The site on this target, an M23 family metallopeptidase from Chitinophagaceae, mixes exposed aromatic and aliphatic side chains with lysines, an arginine and open stretches of backbone. A binder has to cover the greasy parts while replacing the water it strips from the polar ones.

Target sequence: MKFACTILLFLISGSILHAQTQSDYSIRELKNGSFTTDKTYIYALPFQKGKKVYLVQAYDSKFSHKGENALDFKVKEGTTICAAREGTVIAVRSDSDKGGLKPEHLSDGNFISIQHSDGSVAHYWHLKKDGVVVKVADKVVKGQVIGYSGNTGYSAFPHLHFEVVQNGNQVPTRFSTKKGIKYLRPSKKYLVP

Starting design, a 63-residue minibinder: MSEIDRRVLEYFKQEGVEFDPSDFETELEIDTDNDDDDPYSYVAIRFRDGPGYTTVNVKDLPQ

Here is the predicted structure of the unmutated complex.
Amino acid sequence: MKFACTILLFLISGSILHAQTQSDYSIRELKNGSFTTDKTYIYALPFQKGKKVYLVQAYDSKFSHKGENALDFKVKEGTTICAAREGTVIAVRSDSDKGGLKPEHLSDGNFISIQHSDGSVAHYWHLKKDGVVVKVADKVVKGQVIGYSGNTGYSAFPHLHFEVVQNGNQVPTRFSTKKGIKYLRPSKKYLVP
Amino acid sequence: MSEIDRRVLEYFKQEGVEFDPSDFETELEIDTDNDDDDPYSYVAIRFRDGPGYTTVNVKDLPQ
């Protein structure tokens, strides 16, 4: 069963107000100013400076469902993971050594959740067993080492799954890269500045 | 089994993962929303038994 991201529709007598969020726009629409991006936070790639990373899942792709705005970075198990944005650690798990592409593994992922000052939360998934080096209530700065990648949970091969949730919706985010500020695209490599 | 599917199976095997052809479906995509870079082709791969998908650049698929 698919869990649909819900667009909250406000129906008002005599008009229909469609509340659009950043997660409702395609990458082309975001770039074309259908939703202003000048005020959005600019995330760091969640890896150490100088790392080259290969993106294997991105926003607005063929098999993305509406409202699915997550990124998968293909990295070797044990790759150092850094906070993409400063905030407070609100949840962690590091005790699982289980993974695979069966539904039973959806609950087996190790993770870190970091809440930001605007109330958005970043989730860092599939971390290795014992690969979390922060605790709930820790404050982290942008670029701080927070853990190590793995292959736990619903995962076929080592990678980092990264998503930001704001107001109950996965939102697309922009990143500083060596080539400038970008929305990341599938099957592309990016260099961490 | 398509030629794309065969190359995707070999890609997974090189990553240490063995799939049956029925475990996934593939679609060739062209991304034209790649900022200042030229359009490029990739294969989108959806796994049958869950919500997951992945991608691989056509240039990176094994022959």
């Amino acid at each position: 069963m698919k869990f649909a991201c819900t667009i909250l529709l406000f129906l008002i007598s005599g008009s229909i107000l469609h509340a659009q969020t950043q997660s409702d726009y395609s990458i082309r629409e975001l770039k074309n100013g259908s939703f202003t991006t000048d005020k959005t936070y600019i995330y760091a790639l969640p890896f150490q400076k100088g790392k080259k990373v290969y993106l294997v899942q991105a926003y607005d792709s063929k098999f993305s469902h509406k409202g699915e705005n997550a990124l998968d970075f293909k990295v070797k198990e044990g790759t150092t993971i850094c906070a993409a944005r400063e905030g407070t650690v609100i949840a962690v798990r590091s005790d699982s050594d289980k993974g695979g592409l069966k539904p039973e593994h959806l609950s087996d992922g190790n993770f870190i959740s970091i809440q930001h000052s605007d109330g958005s939360v970043a989730h860092y998934w599939h971390l290795k067993k014992d690969g979390v080096v922060v605790k709930v209530a820790d404050k982290v700065v942008k670029g701080q080492v927070i853990g190590y990648s793995g292959n736990t949970g619903y995962s076929a091969f080592p990678h980092l799954h990264f998503e930001v949730v704001q107001n109950g919706n996965q939102v697309p985010t922009r990143f500083s890269t060596k080539k400038g500020i970008k929305y990341l695209r599938p099957s592309k490599k990016y260099l961490v500045p | 089994m398509s030629e794309i599917d065969r190359r995707v199976l070999e890609y997974f095997k090189q990553e240490g993962v063995e799939f049956d052809p029925s475990d996934f479906e593939t679609e060739l995509e062209i991304d034209t929303d790649n900022d200042d870079d030229d359009p490029y082709s990739y294969v989108a791969i959806r796994f049958r038994d869950g919500p997951g998908y992945t991608t691989v650049n056509v240039k990176d698929l094994p022959q």

Every structure and binding change here is computed; none has been measured. Each round edits the binder and is compared with the running best.

Round 1 is Asp60Ile, in the binder's C-terminal loop, where the aspartate hydrogen-bonds to target Tyr54. If it is applied, predicted binding goes down. Isoleucine rests against that tyrosine without the bond, and polar links to target Lys62, Lys74 and Lys188 also lapse. Nonpolar contact seems a poor substitute here.

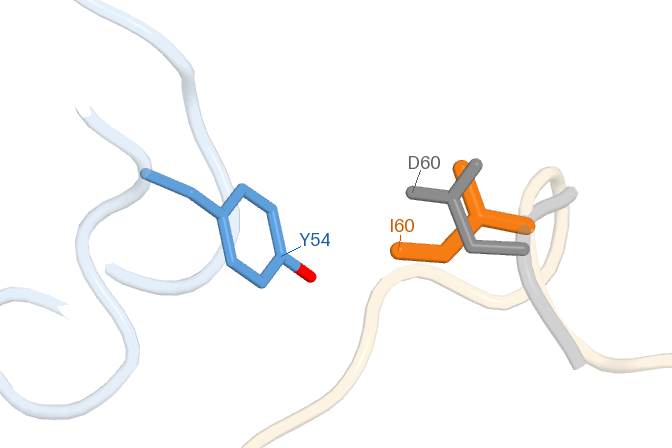
Asp60Ile beside target Tyr54, with the old side chain gray, the new one orange and the target blue. Each close-up shows one of several predicted models, with close polar atoms joined by dashes; the text goes by what most predictions agree on, which may be fewer bonds.

Round 2 is Ile45Met, on the binder's second strand, where isoleucine only grazes target Phe63. The predicted binding verdict is steady. Methionine finds no lasting contact, so this position probably contributes little. Isoleucine stays.

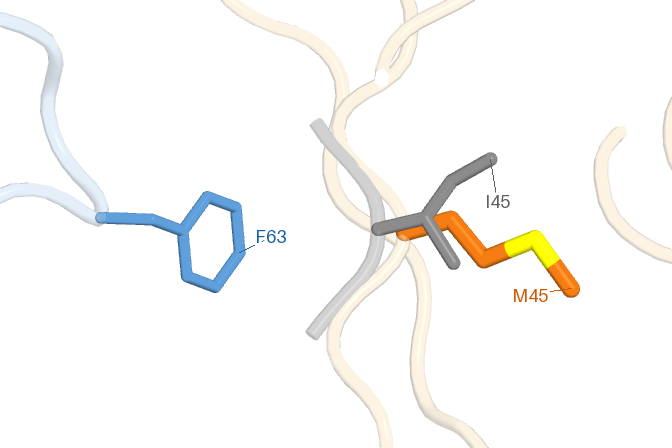
Ile45Met near target Phe63.

Round 3 is Phe47Tyr, on the same strand, where the ring lies against target Leu101. Compared with the running best, it is predicted to enhance affinity, and it is carried forward. Tyrosine keeps the leucine contact, while binder Tyr53 loses a hydrogen bond to target Ser61. The contacts do not explain the gain.

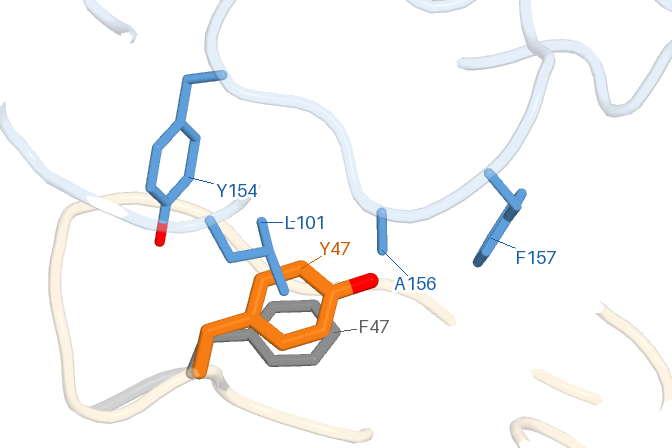
Phe47Tyr among target Leu101, Tyr154, Ala156 and Phe157.

Round 4 is Pro51Val, in the loop between the binder's second and third strands, where proline nestles against target Leu106 and Tyr154. Incorporating it is expected to reduce affinity sharply. The variant cannot be placed reliably on the target. Proline restricts its own backbone, and that may hold the loop in a shape that fits.

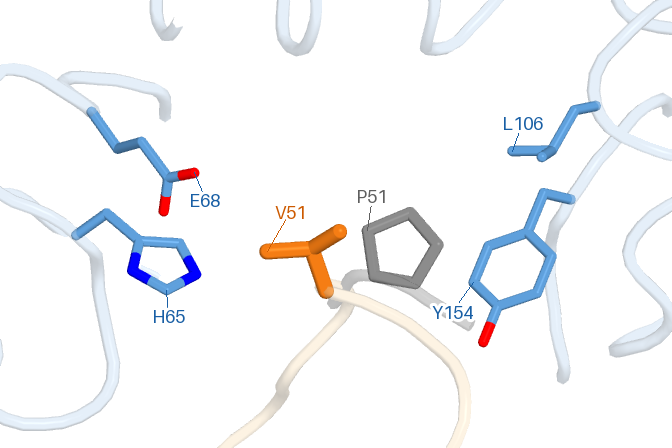
Pro51Val, overlaid on the earlier pose, near target Leu106 and Tyr154.

Round 5 is Phe12Ile/Tyr53Phe. Binder Phe12, in the helix, touches target Phe157. Binder Tyr53, on the third strand, lies against target Gln57, Ser61 and Phe63 and hydrogen-bonds to Ser64 and the Ala58 backbone. Where both edits are made, modelled affinity falls steeply. No dependable binding arrangement emerges. Losing either the aromatic ring at 12 or the hydroxyl at 53 could be responsible.

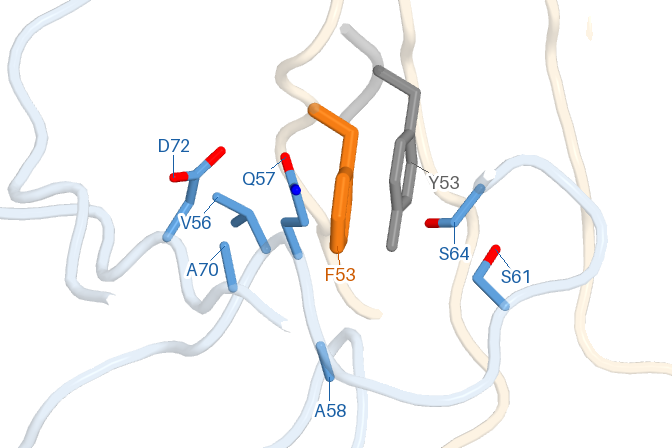
Tyr53Phe, overlaid on the earlier pose, among target Gln57, Ala58, Ser61 and Ser64.

Round 6 is Tyr11Trp, in the helix, where tyrosine hydrogen-bonds to target Lys74. Within the binder, this change greatly decreases predicted affinity. The placement becomes uncertain. Tryptophan is bulkier and has no oxygen to accept a bond from lysine, which may be why.

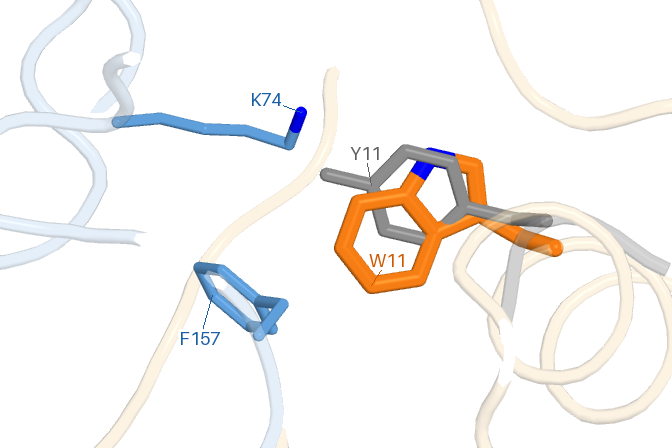
Tyr11Trp near target Lys74 and Phe157.

Round 7 is Glu27Ser/Tyr40Phe. Binder Glu27, on the first strand, touches target Phe63 and forms a salt bridge with Lys62. Binder Tyr40, on the second, contacts target Pro186 and Lys188 and hydrogen-bonds to the proline's backbone. If the pair is applied, binding is expected to go down. Serine makes no stable contact, and phenylalanine sits against target Ser187 and Lys188 without the backbone bond. Either loss could account for the decline.

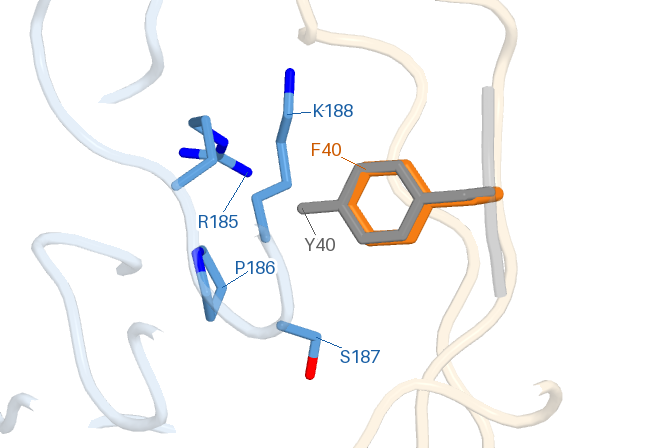
Tyr40Phe beside target Pro186, Ser187 and Lys188.

Round 8 is Glu15Tyr, in the helix, where glutamate lies along target Lys74 and pairs with its charge. The computed verdict is much weaker binding. Tyrosine still touches and hydrogen-bonds to the lysine, but the salt bridge is gone, and binder Phe19 and Tyr47 leave target Leu101. The charge probably matters, and the larger ring may also shift the binder.

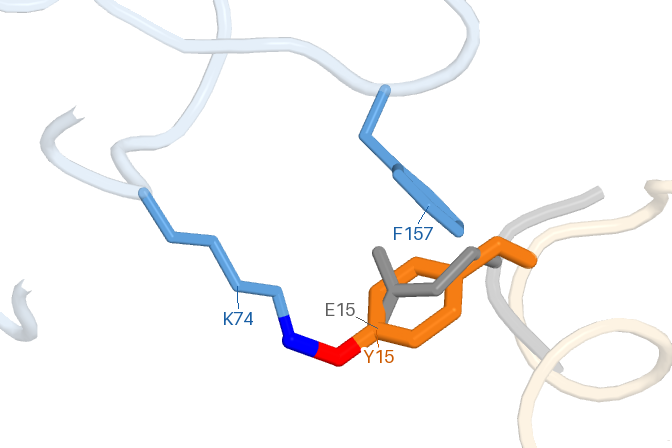
Glu15Tyr near target Lys74 and Phe157.

Round 9 is Arg46Asn, on the second strand, where arginine rests on target Phe63. Against the running best, it is predicted to reduce affinity severely. The model settles on no trustworthy complex. Asparagine may be too short to cover the ring, and it is generally less suited to strands.

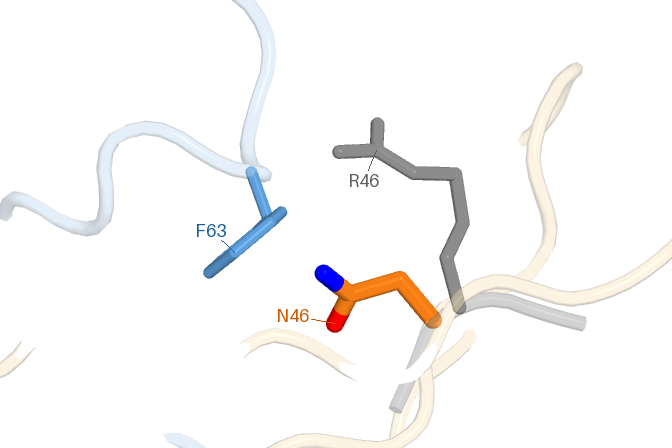
Arg46Asn, overlaid on the earlier pose, near target Phe63.

Round 10 is Tyr11Met, again replacing the helix residue that hydrogen-bonds to target Lys74. Incorporating it cuts predicted affinity deeply. The docking is again unreliable. A large aromatic and a flexible nonpolar chain fare alike, which points to the tyrosine hydroxyl as the missing feature.

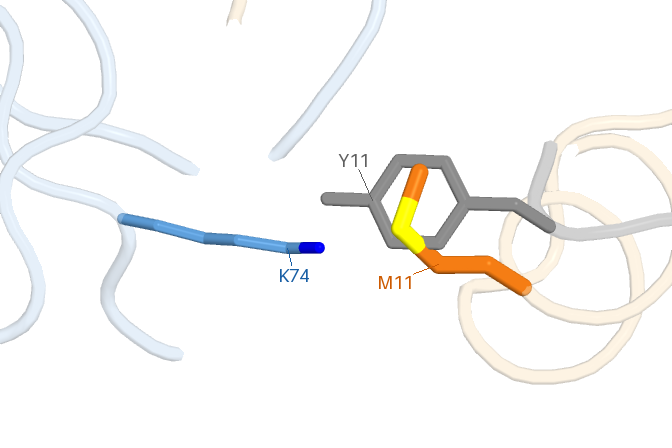
Tyr11Met near target Lys74.

Round 11 is Asp49Ser, in the loop after the second strand, where aspartate only brushes target Leu101, Pro103 and Tyr154. Where it is made, expected affinity climbs, and the edit joins the running best. Serine hydrogen-bonds to target Tyr154 and the Leu101 backbone, and binder Tyr47 now also reaches target Ala156. A small neutral hydroxyl likely fits where a carboxylate had no good partner.

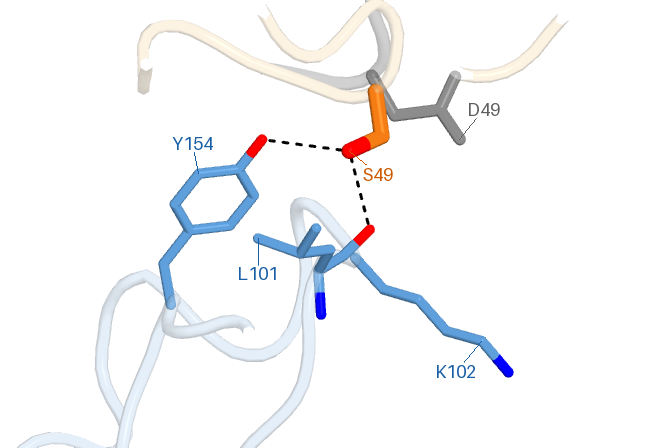
Asp49Ser among target Leu101, Lys102 and Tyr154.

Round 12 is Tyr53Asp, replacing the third-strand ring that touches target Gln57 and Phe63 and bonds to Ser64 and the Ala58 backbone. This change decreases the binder's computed affinity by a wide margin. Aspartate hydrogen-bonds to target Gln57 and the His65 backbone, but it gives up Phe63 and sits close to the target's negative Asp72. The new bonds apparently cannot offset the missing ring and the repulsion.

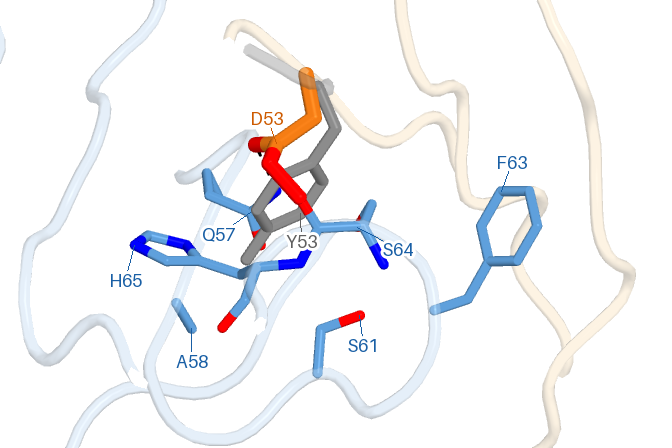
Tyr53Asp among target Gln57, Phe63, Ser64 and His65.

Round 13 is Tyr47Phe/Ser49Phe. Binder Tyr47 touches target Leu101 and Ala156, and binder Ser49 bonds to target Tyr154 and the Leu101 backbone. If both are applied, predicted binding goes far down. Both phenylalanines contact the leucine, but the alanine contact and the serine's bonds vanish, as does binder Tyr11's bond to target Lys74. Extra nonpolar surface does not seem to replace the hydroxyls, though the blame cannot be divided between the edits.

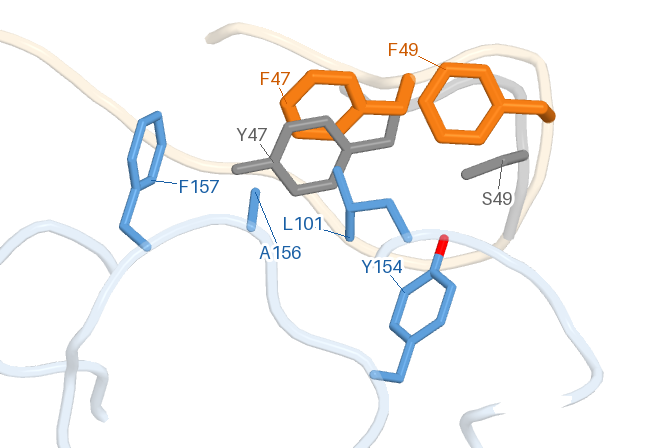
Tyr47Phe/Ser49Phe among target Leu101, Tyr154, Ala156 and Phe157.

Round 14 is Glu27Leu, on the first strand, where glutamate now touches only target Phe63. The modelled verdict is essentially unchanged binding, and glutamate stays. Leucine lies against target Lys62 and Phe63, and binder Glu29 gains a hydrogen bond to target Ser61. The charge at 27 appears dispensable when the side chain still reaches this surface.

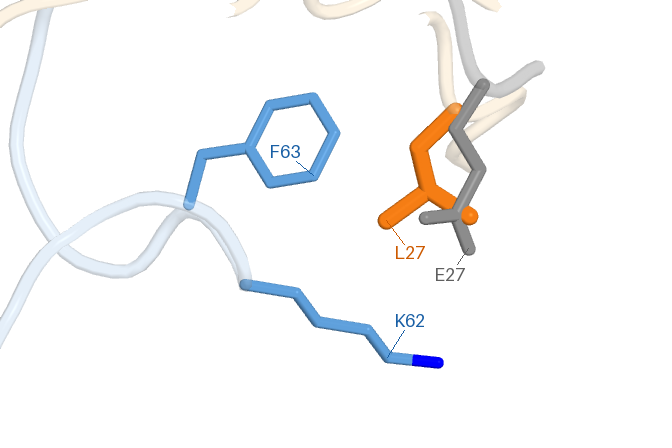
Glu27Leu beside target Lys62 and Phe63.

Round 15 is Tyr53Gly, at the strand position that contacts target Gln57, Ala58, Phe63 and Ser64. Compared with the running best, it is predicted to weaken affinity drastically. Glycine scarcely meets Gln57 or Phe63, and binder Glu27 also loses Phe63. Removing the side chain probably leaves a gap and loosens the strand. All the variants at 53 fit a need for tyrosine's ring and hydroxyl together, although the hydroxyl is never removed on its own.

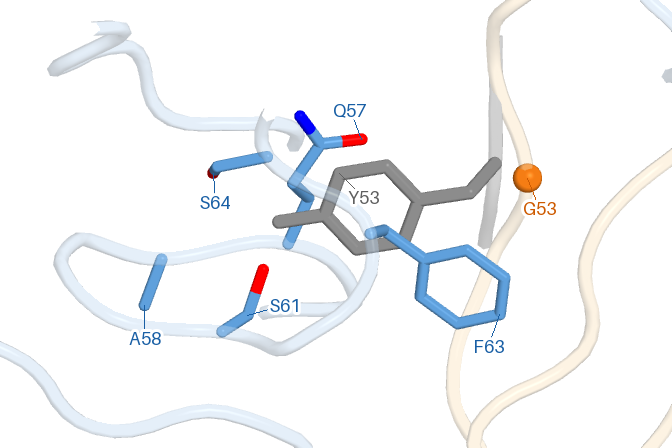
Tyr53Gly among target Gln57, Ala58, Ser61, Phe63 and Ser64.

Round 16 is Asn34Pro/Val56Ile. Binder Asn34, in the acidic loop after the first strand, touches target Lys188, while binder Val56, on the third strand, bonds through its backbone to target Ser187. Incorporating the pair is expected to boost affinity, and both edits are kept. Proline meets target Asn32, and isoleucine retains the backbone bond. Binder Glu29 gains hydrogen bonds to target Ser61 and the Lys62 backbone, while binder Asp33 loses its salt bridge to target Arg28. A stiffer loop or a better-filled strand could explain the gain, but neither edit is tested alone.

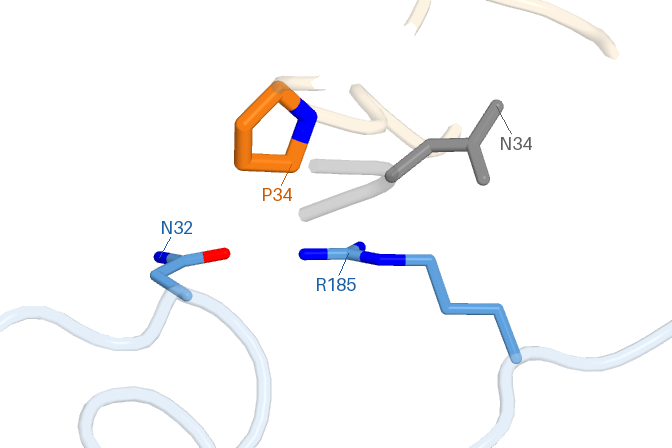
Asn34Pro near target Asn32 and Arg185, with the old binder overlaid on the new pose.

Round 17 is Glu29Leu, on the first strand, where glutamate lies against target Lys62 and bonds to its backbone and to Ser61. Where it is made, predicted affinity plunges. Leucine touches target Phe63 instead, and the acidic loop rearranges, with binder Thr32 and Asp33 releasing target Arg185. Unlike position 27, this one seems to need its polar end.

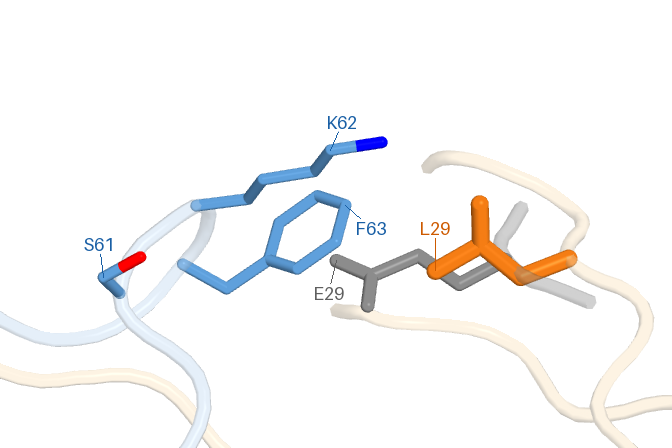
Glu29Leu beside target Ser61, Lys62 and Phe63.

Round 18 is Asp60Phe, replacing the loop aspartate that touches and hydrogen-bonds to target Tyr54. Within the binder, the change lowers computed affinity dramatically. No credible placement is found. As with isoleucine, the hydrogen-bond acceptor is removed, and the larger ring may be harder still to accommodate.

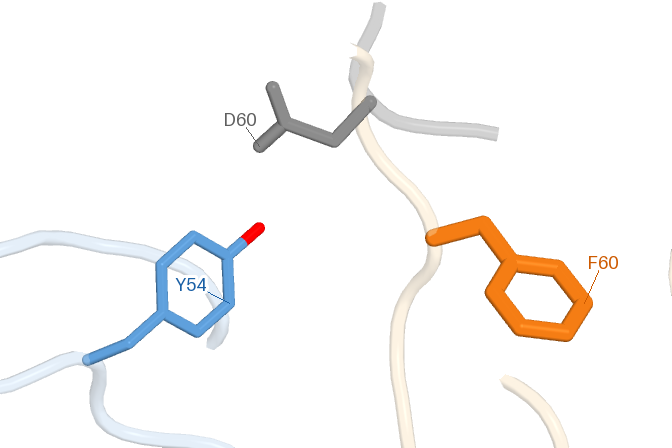
Asp60Phe, overlaid on the earlier pose, near target Tyr54.

The best design overall comes from round 16 and carries Asn34Pro/Phe47Tyr/Asp49Ser/Val56Ile. It is predicted to bind far better than the start, and its interface is modelled with confidence.

Final sequence: MSEIDRRVLEYFKQEGVEFDPSDFETELEIDTDPDDDDPYSYVAIRYRSGPGYTTINVKDLPQ

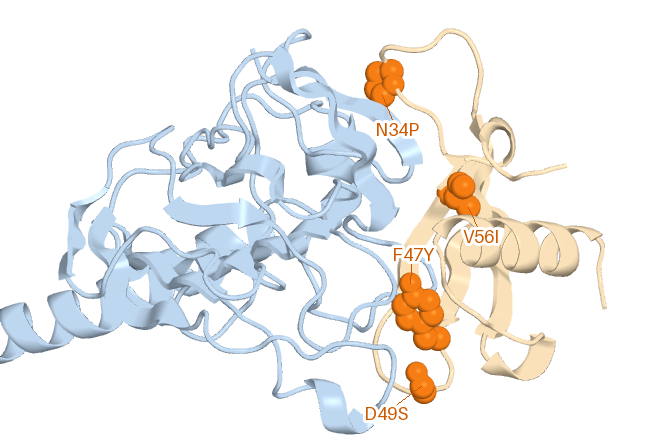
The final complex, with the target pale blue, the binder pale orange and the side chains that differ from the start as orange spheres.

The predictions favor a binder whose third strand pairs with the target backbone at Val56, with binder Tyr53 lying against target Gln57 and Phe63 and bonding to Ala58 and Ser64. They favor Tyr11 and Glu15 facing target Lys74, the long Arg46 over target Phe63, and polar acceptors at 29 and 60 for target Ser61 and Tyr54. Around target Leu101 and Tyr154, they prefer tyrosine at 47, a small hydroxyl at 49 and proline at 51. The binder's acidic loop complements target Lys182, Arg185 and Lys188, and Pro34 and Ile56 are supported only as a pair. Binder Phe12 and Tyr40 are worth keeping on weaker evidence, while 45 tolerates methionine and 27 leucine.

The edits to avoid, by these predictions, are those that trade a hydrogen bond or the salt bridge at 15 for nonpolar bulk, shorten the side chains at 46 and 53, or bring a negative charge near target Asp72.